Engineer: The target is a helix-turn-helix domain-containing protein from Micromonosporaceae, possibly just one domain of it, and the binder is a nanobody.

Target sequence: MTTTTTEPPRLVRVEEAARLLNVGRSLAYELVRTGRLRSLKLGNRRLIPREAIEEMIAALTDEQGSH

Starting nanobody: DVQLVESGGGLVQPGGSLRLSCAASGDISKFTQLGWYRQAPGKQRELVATIYSTGSINYADSVKGRFTISRDNAKNTVYLQMNSLRPEDTAVYYCNAFRLYSASDAGDYWGQGTLVTVSS

Here is the predicted structure of the unmutated complex.
């Protein structure tokens, strides 16, 4: 039996951020490049805090005129 | 479609303050993010500050504690209060409005820019 019960990574690669936001890869890279999706460098890797993804999702939900 | 017009730039001494305004031709509450970017001569455009529709704010490290972004939805205006200005802050400052329409479609609107010169 194998189960994965680990918490989601707190830092993710741009490709995973694209998947979590359900946006195209090109758009995700553009969001990071322009600073709209905040990111950090760890060594040579560009990573996105999970909190940044949550902030973007919250903003998208708010602009849709939630009831 | 929205048009953005920046104002408030000028010449200022180091240590001084300026307040930039960005007037929008339409409803700014519909945008995912509003923000300020800057571009110094010979350099790439860089983020200064953004404010999400939720009110969450992000600043570039170089301006934290000195600059404050704010917005007034009733006036369709975004502000950047710049304090303790340094020569390194000299740049053209651009207002930006961003809205994500779909997984592959986004609106990205820019003003014409306002020049800030910090010189002793």
């Amino acid at each position: 039996m194998t189960t994965t019960t680990t918490e989601p990574p707190r830092l993710v690669r741009v490709e995973e951020a694209a998947r979590l936001l359900n946006v195209g890869r090109s758009l995700a890279y553009e969001l990071v490049r322009t600073g709209r999706l905040r990111s950090l460098k760890l060594g040579n890797r560009r990573l996105i805090p999970r909190e940044a993804i949550e902030e973007m999702i919250a903003a998208l939900t708010d602009e849709q005129g939630s009831h | 479609d929205v048009q953005l017009v920046e104002s408030g730039g000028g010449l200022v001494q180091p240590g001084g303050s300026l307040r930039l305004s960005c007037a929008a031709s339409g409803d700014i509450s519909k945008f995912t993010q509003l923000g300020w970017y800057r571009q110094a001569p010979g350099k790439q455009r860089e983020l200064v500050a953004t404010i999400y529709s939720t009110g969450s704010i992000n600043y570039a490290d170089s301006v934290k504690g000195r600059f404050t972004i704010s917005r007034d939805n009733a006036k369709n205006t975004v502000y950047l209060q710049m304090n303790s200005l340094r020569p390194e802050d000299t740049a053209v400052y651009y207002c930006n409005a961003f809205r994500l329409y779909s997984a592959s479609d986004a609106g990205d609107y820019w003003g014409q820019g306002t020049l800030v010169t910090v010189s002793s």

Where is the site?

Analyst: It spans helices and loops, including target L27, L31, R36 and the stretch from E55 to E63. Numbering is sequential along each chain, without an antibody scheme. All structures and outcomes here are computed predictions, not measurements.

Engineer: What does Y52F in CDR2 do?

Analyst: It ranks higher than the start and becomes the running best. The ring still rests against target E55, M56 and A59, but loses its hydrogen bond to the R36 backbone. Perhaps that bond does not repay the cost of stripping water from the hydroxyl.

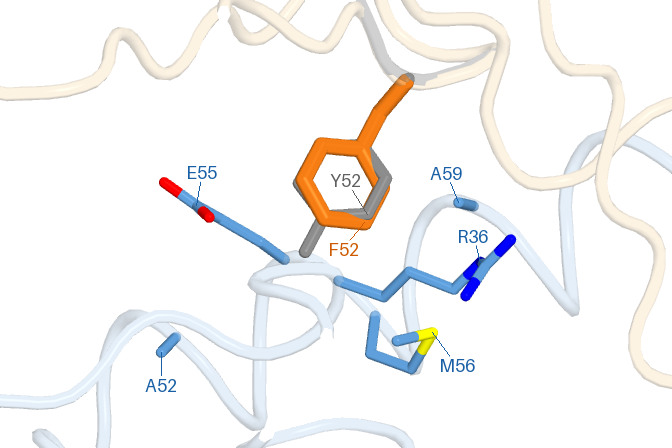
Y52F near target R36, E55, M56 and A59, with the old side chain gray, the new one orange and target residues blue. The close-ups each come from a single predicted structure, whose polar contacts are dashed; the description keeps to bonds found in a majority of the models.

Engineer: And F98A, in CDR3?

Analyst: The calculation strongly disfavors it. Binder F98 lies against target L31 and R36, and with alanine the nanobody has no reliable placement. A methyl group probably cannot fill the ring's space.

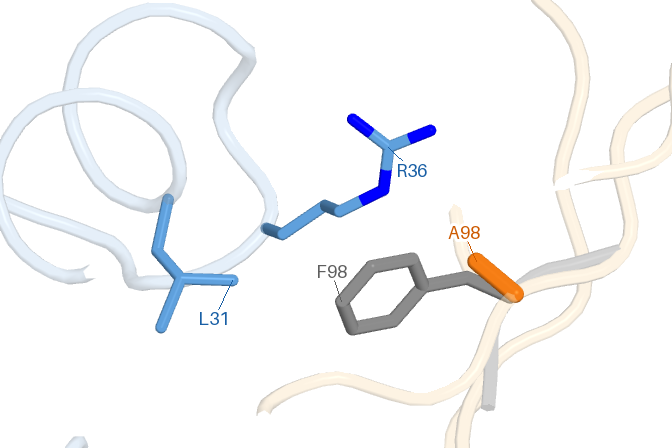
F98A laid onto the earlier design's pose, beside target L31 and R36.

Engineer: What about T32R in CDR1?

Analyst: That mutant ranks far lower. Threonine hydrogen-bonds to target E63, and although arginine could complement that charge, the pose becomes uncertain. Its bulk may not fit here.

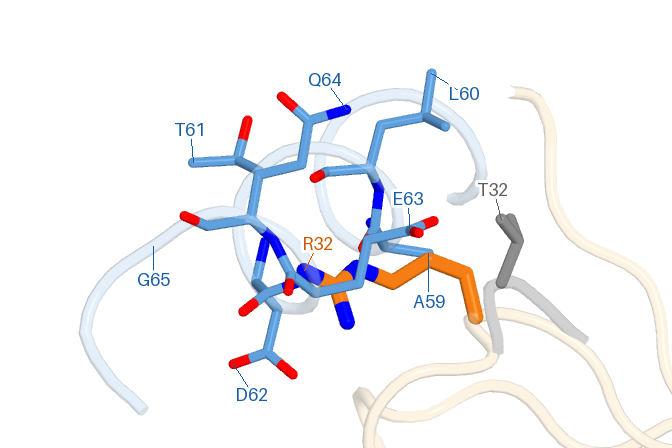
T32R overlaid on the earlier design's pose, with target A59 through G65.

Engineer: Suppose Q33F in CDR1, F52Y and S102L in CDR3 come together.

Analyst: The combination ranks lower. In the running best, binder Q33 hydrogen-bonds to the target R36 backbone, F52 covers the helix around target M56, and S102 grazes target L27. The mutant's contacts cannot be trusted, and no single mutation can be blamed.

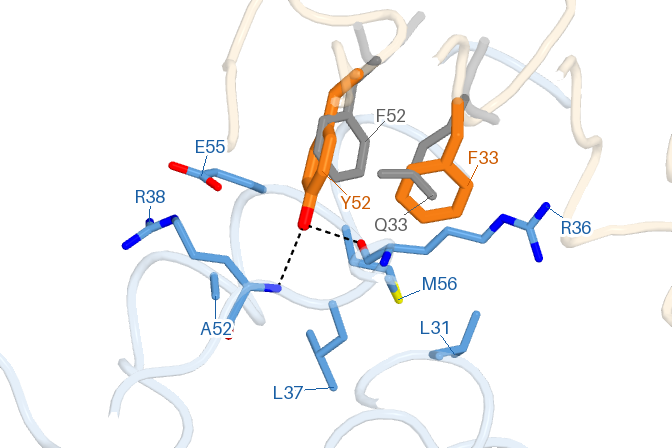
F52Y and Q33F, with target residues including R36, E55 and M56.

Engineer: How does S29N in CDR1 fare?

Analyst: It is predicted to be tolerated, with no gain, and is not kept. Neither side chain makes lasting contact with the target.

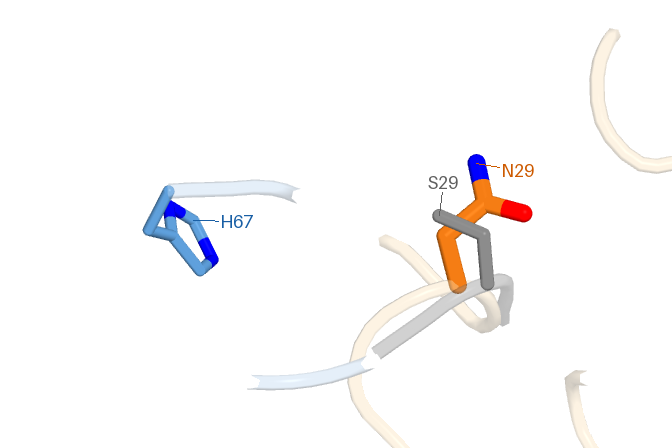
S29N, with target H67.

Engineer: And S104L in CDR3?

Analyst: The ranking is about level, so serine stays. Serine skims target L27, and leucine only skims G24 and L27, while binder L100 loses its contact with target V23. The added hydrophobic surface seems to find little to cover.

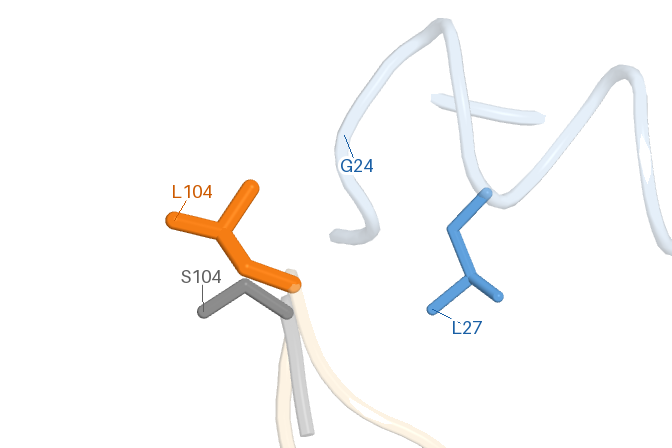
S104L beside target G24 and L27.

Engineer: What happens with F98Q?

Analyst: It is predicted to be very damaging. The ring's packing against target L31 and R36 gives way to an unreliable pose. Glutamine is longer than alanine, but presumably no substitute for a flat, nonpolar face.

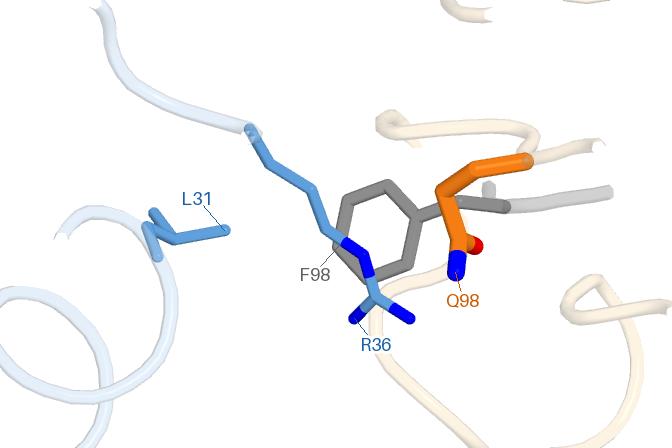
F98Q beside target L31 and R36.

Engineer: What about S53R in CDR2?

Analyst: The calculation favors it, and it joins Y52F in the running best. Serine hydrogen-bonds to the backbone of target A59, whereas arginine reaches the backbones of D62 and E63 and lies along both residues and Q64. That reach may explain the gain. Binder T32 loses its bond to target E63, so that bond appears dispensable.

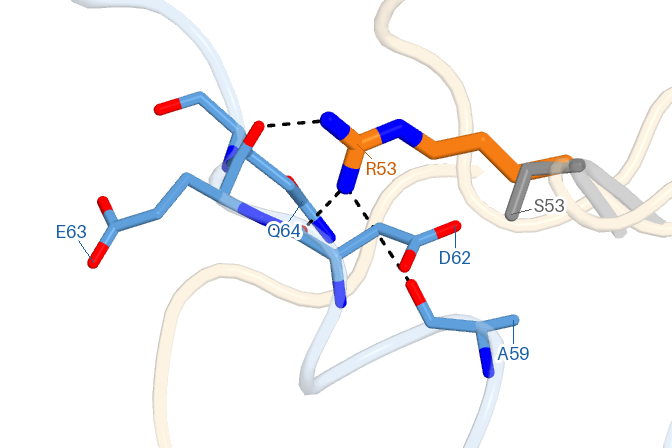
S53R with target A59, D62, E63 and Q64.

Engineer: Now take F52Y with F98Y and D108A in CDR3.

Analyst: This mutant ranks far lower. Both tyrosines keep the rings' packing, and Y52 regains its bond to the target R36 backbone. However, D108A removes a salt bridge to R36, and binder N58 trades a hydrogen bond to target E55 for contact with R38. The lost charge pair is a plausible cause, but it is not isolated.

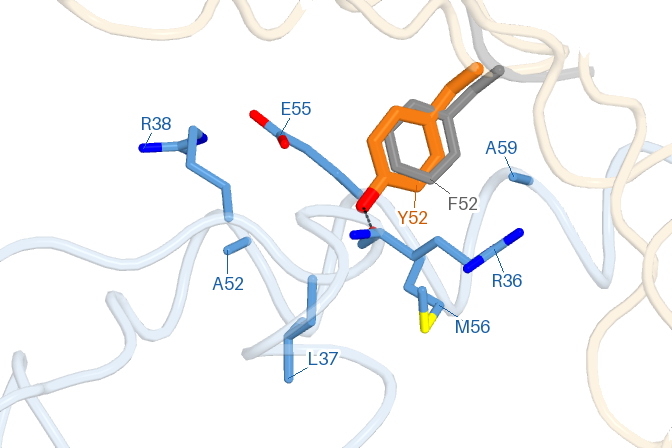
F52Y, with target residues including R36, R38, E55 and M56.

Engineer: And L100I, A103S and S104H, all in CDR3?

Analyst: Together they are predicted to be advantageous, and all three enter the running best. Binder position 100 keeps target L60 and exchanges L27 for L31. Position 103 retains its contact with target V23 and its backbone-to-backbone bond with G24, while 104 shifts from brushing L27 to brushing G24. Binder N58 also gains a hydrogen bond to target R38. Isoleucine's branching may suit the leucine patch, but the credit belongs to the set.

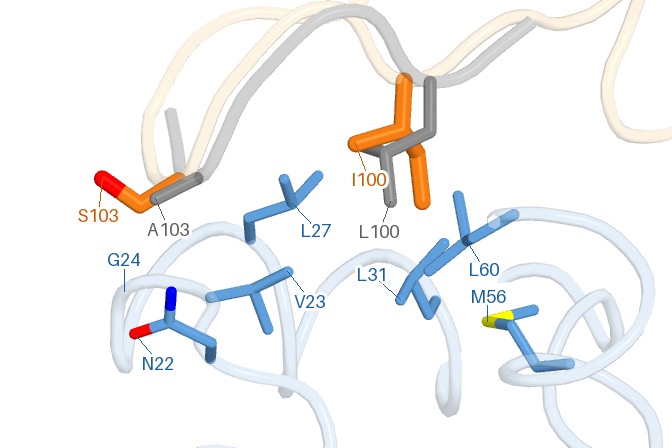
L100I and A103S, with target residues including V23, G24, L27, L31 and L60.

Engineer: What of K30R and Q33L in CDR1, plus D105T in CDR3?

Analyst: They rank about the same and are not carried forward. Leucine loses glutamine's bond to the target R36 backbone, but still lies against R36 and adds M56, possibly an even trade. Binder R30 gains a glancing contact with target E63, and 105 stays marginal at target L27. Elsewhere, binder D108 comes near the like-charged target E30, and binder N58 loses its bond to target R38.

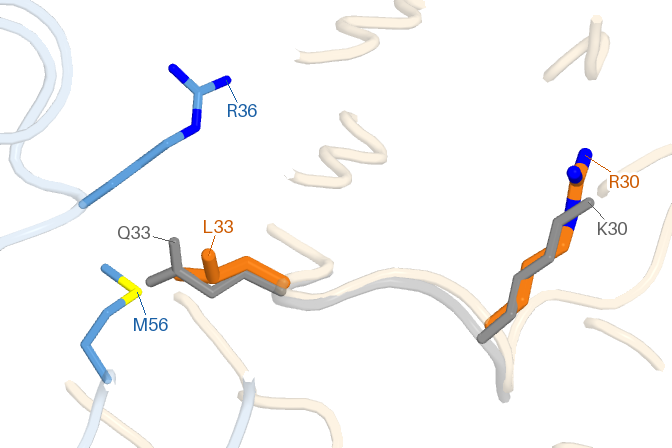
Q33L and K30R, with target R36 and M56.

Engineer: How about R53P and N58A in CDR2, with D105M?

Analyst: They are strongly disfavored by the calculation, and no dependable pose emerges. Binder R53 here hydrogen-bonds to the backbones of target A59 and D62, and binder N58 to target R38 and E55, while D105 hardly meets the target. Proline and alanine side chains cannot make such bonds, and proline may distort the loop, though the effects cannot be separated.

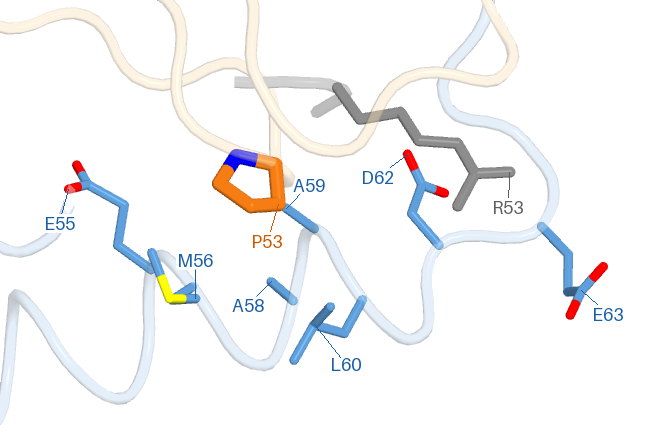
R53P laid onto the earlier design's pose, with target residues including A59, D62 and E63.

Engineer: What does F98E do?

Analyst: It ranks far lower, with no convincing placement. Glutamate could in principle pair with target R36, but it removes the ring that covers both R36 and L31. As with alanine and glutamine, the loss of aromatic packing is the likely cost.

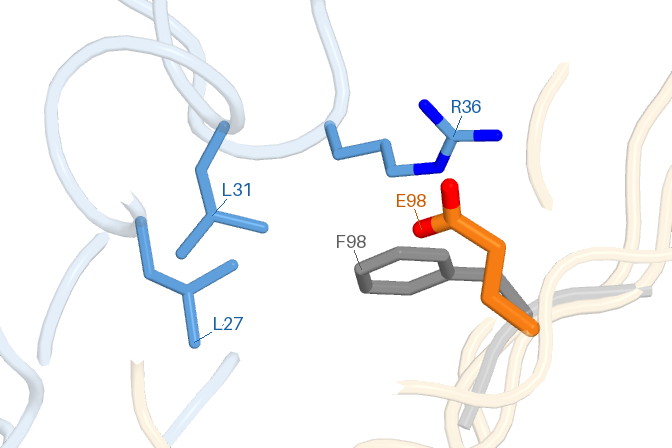
F98E laid onto the earlier design's pose, near target L27, L31 and R36.

Engineer: And K30R alone?

Analyst: It is predicted to be neutral, so lysine stays. Lysine has no stable target contact, and arginine only grazes target E63, apparently too lightly to matter.

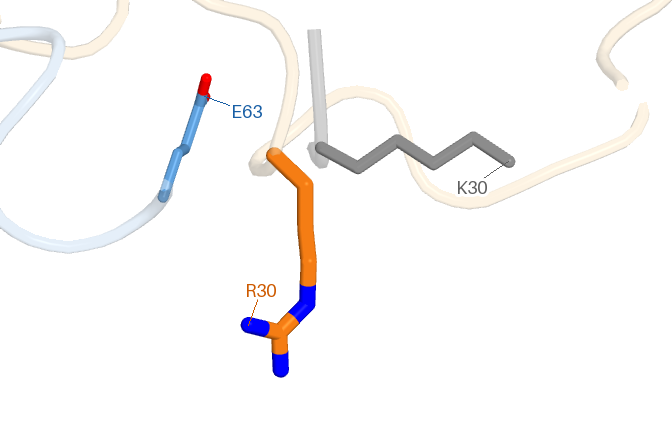
K30R with target E63.

Engineer: D105T alone?

Analyst: The calculation has no real preference, and aspartate remains. Either residue sits at the fringe of the interface, scarcely reaching target L27.

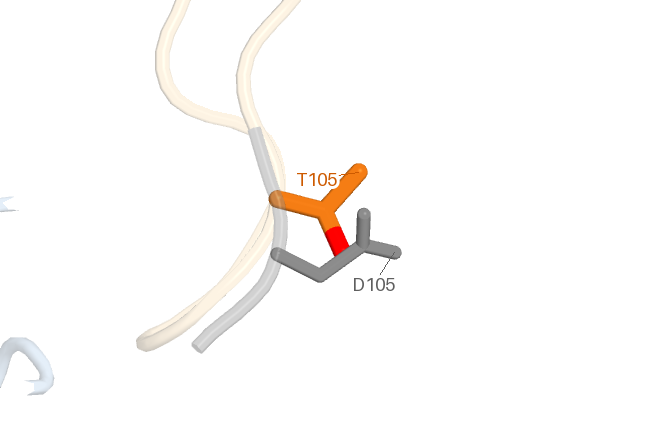
D105T, with no target residue close enough to be drawn.

Engineer: What about H104T?

Analyst: It is predicted to be tolerated, without displacing the running best. Histidine's faint contact with target G24 disappears, which suggests that histidine itself contributes little.

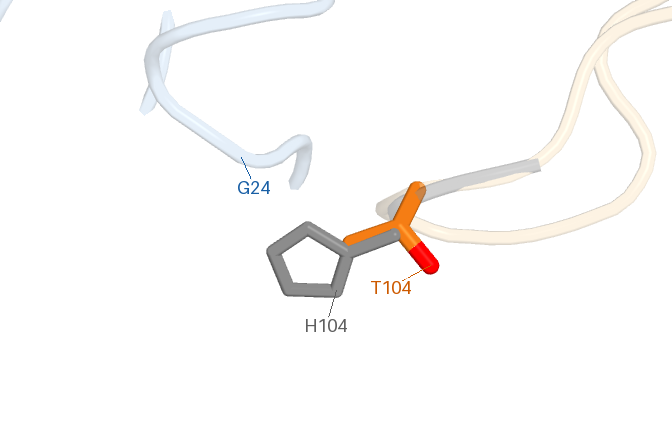
H104T with target G24.

Engineer: And the reversions F52Y, R53S and S103A together?

Analyst: They are predicted to be very damaging. Binder Y52 recovers its bond to the target R36 backbone, S53 bonds to target D62 and the A59 backbone, and A103 keeps the contacts with target V23 and G24. Binder S56 loses its packing against target E55. These contacts do not readily explain so large a drop, though its direction agrees with the single mutations at 52 and 53.

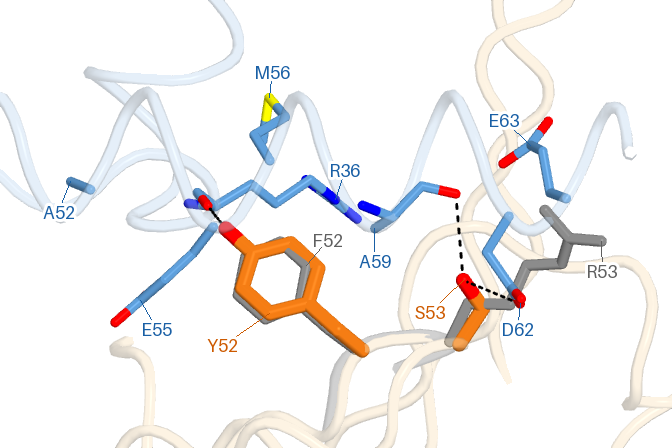
F52Y and R53S, with target residues including R36, E55, A59 and D62.

Engineer: Which design is best overall?

Analyst: The one carrying Y52F, S53R, L100I, A103S and S104H. It ranks far higher than the start, and its interface is predicted with moderate confidence.

Final nanobody: DVQLVESGGGLVQPGGSLRLSCAASGDISKFTQLGWYRQAPGKQRELVATIFRTGSINYADSVKGRFTISRDNAKNTVYLQMNSLRPEDTAVYYCNAFRIYSSHDAGDYWGQGTLVTVSS

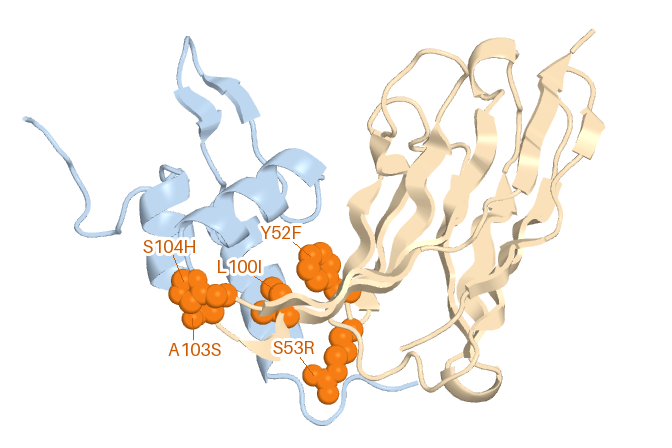
The whole final complex, with the target pale blue, the binder pale orange and side chains that differ from the start as orange spheres.

Engineer: So what does this target want from a binder?

Analyst: The predictions favor nonpolar packing bordered by polar contacts. The clearest preferences are phenylalanine at binder 98 against target L31 and R36, phenylalanine over tyrosine at 52 against the target helix around M56, and arginine at 53 reaching the target backbone near D62.

Other features rest on contacts or combined mutations. Target R36 is surrounded by binder Q33, N96 and the acidic D108. Binder N58 offers an amide to target R38 and E55, aliphatic I100 meets target L31 and L60, and a small residue at 103 pairs its backbone with target G24.

The calculation argues against small, polar or charged replacements for binder F98 and against arginine at 32. It also disfavors the combinations containing D108A, Q33F, or R53P with N58A. The single mutations at binder 29, 30, 104 and 105 are predicted to change little.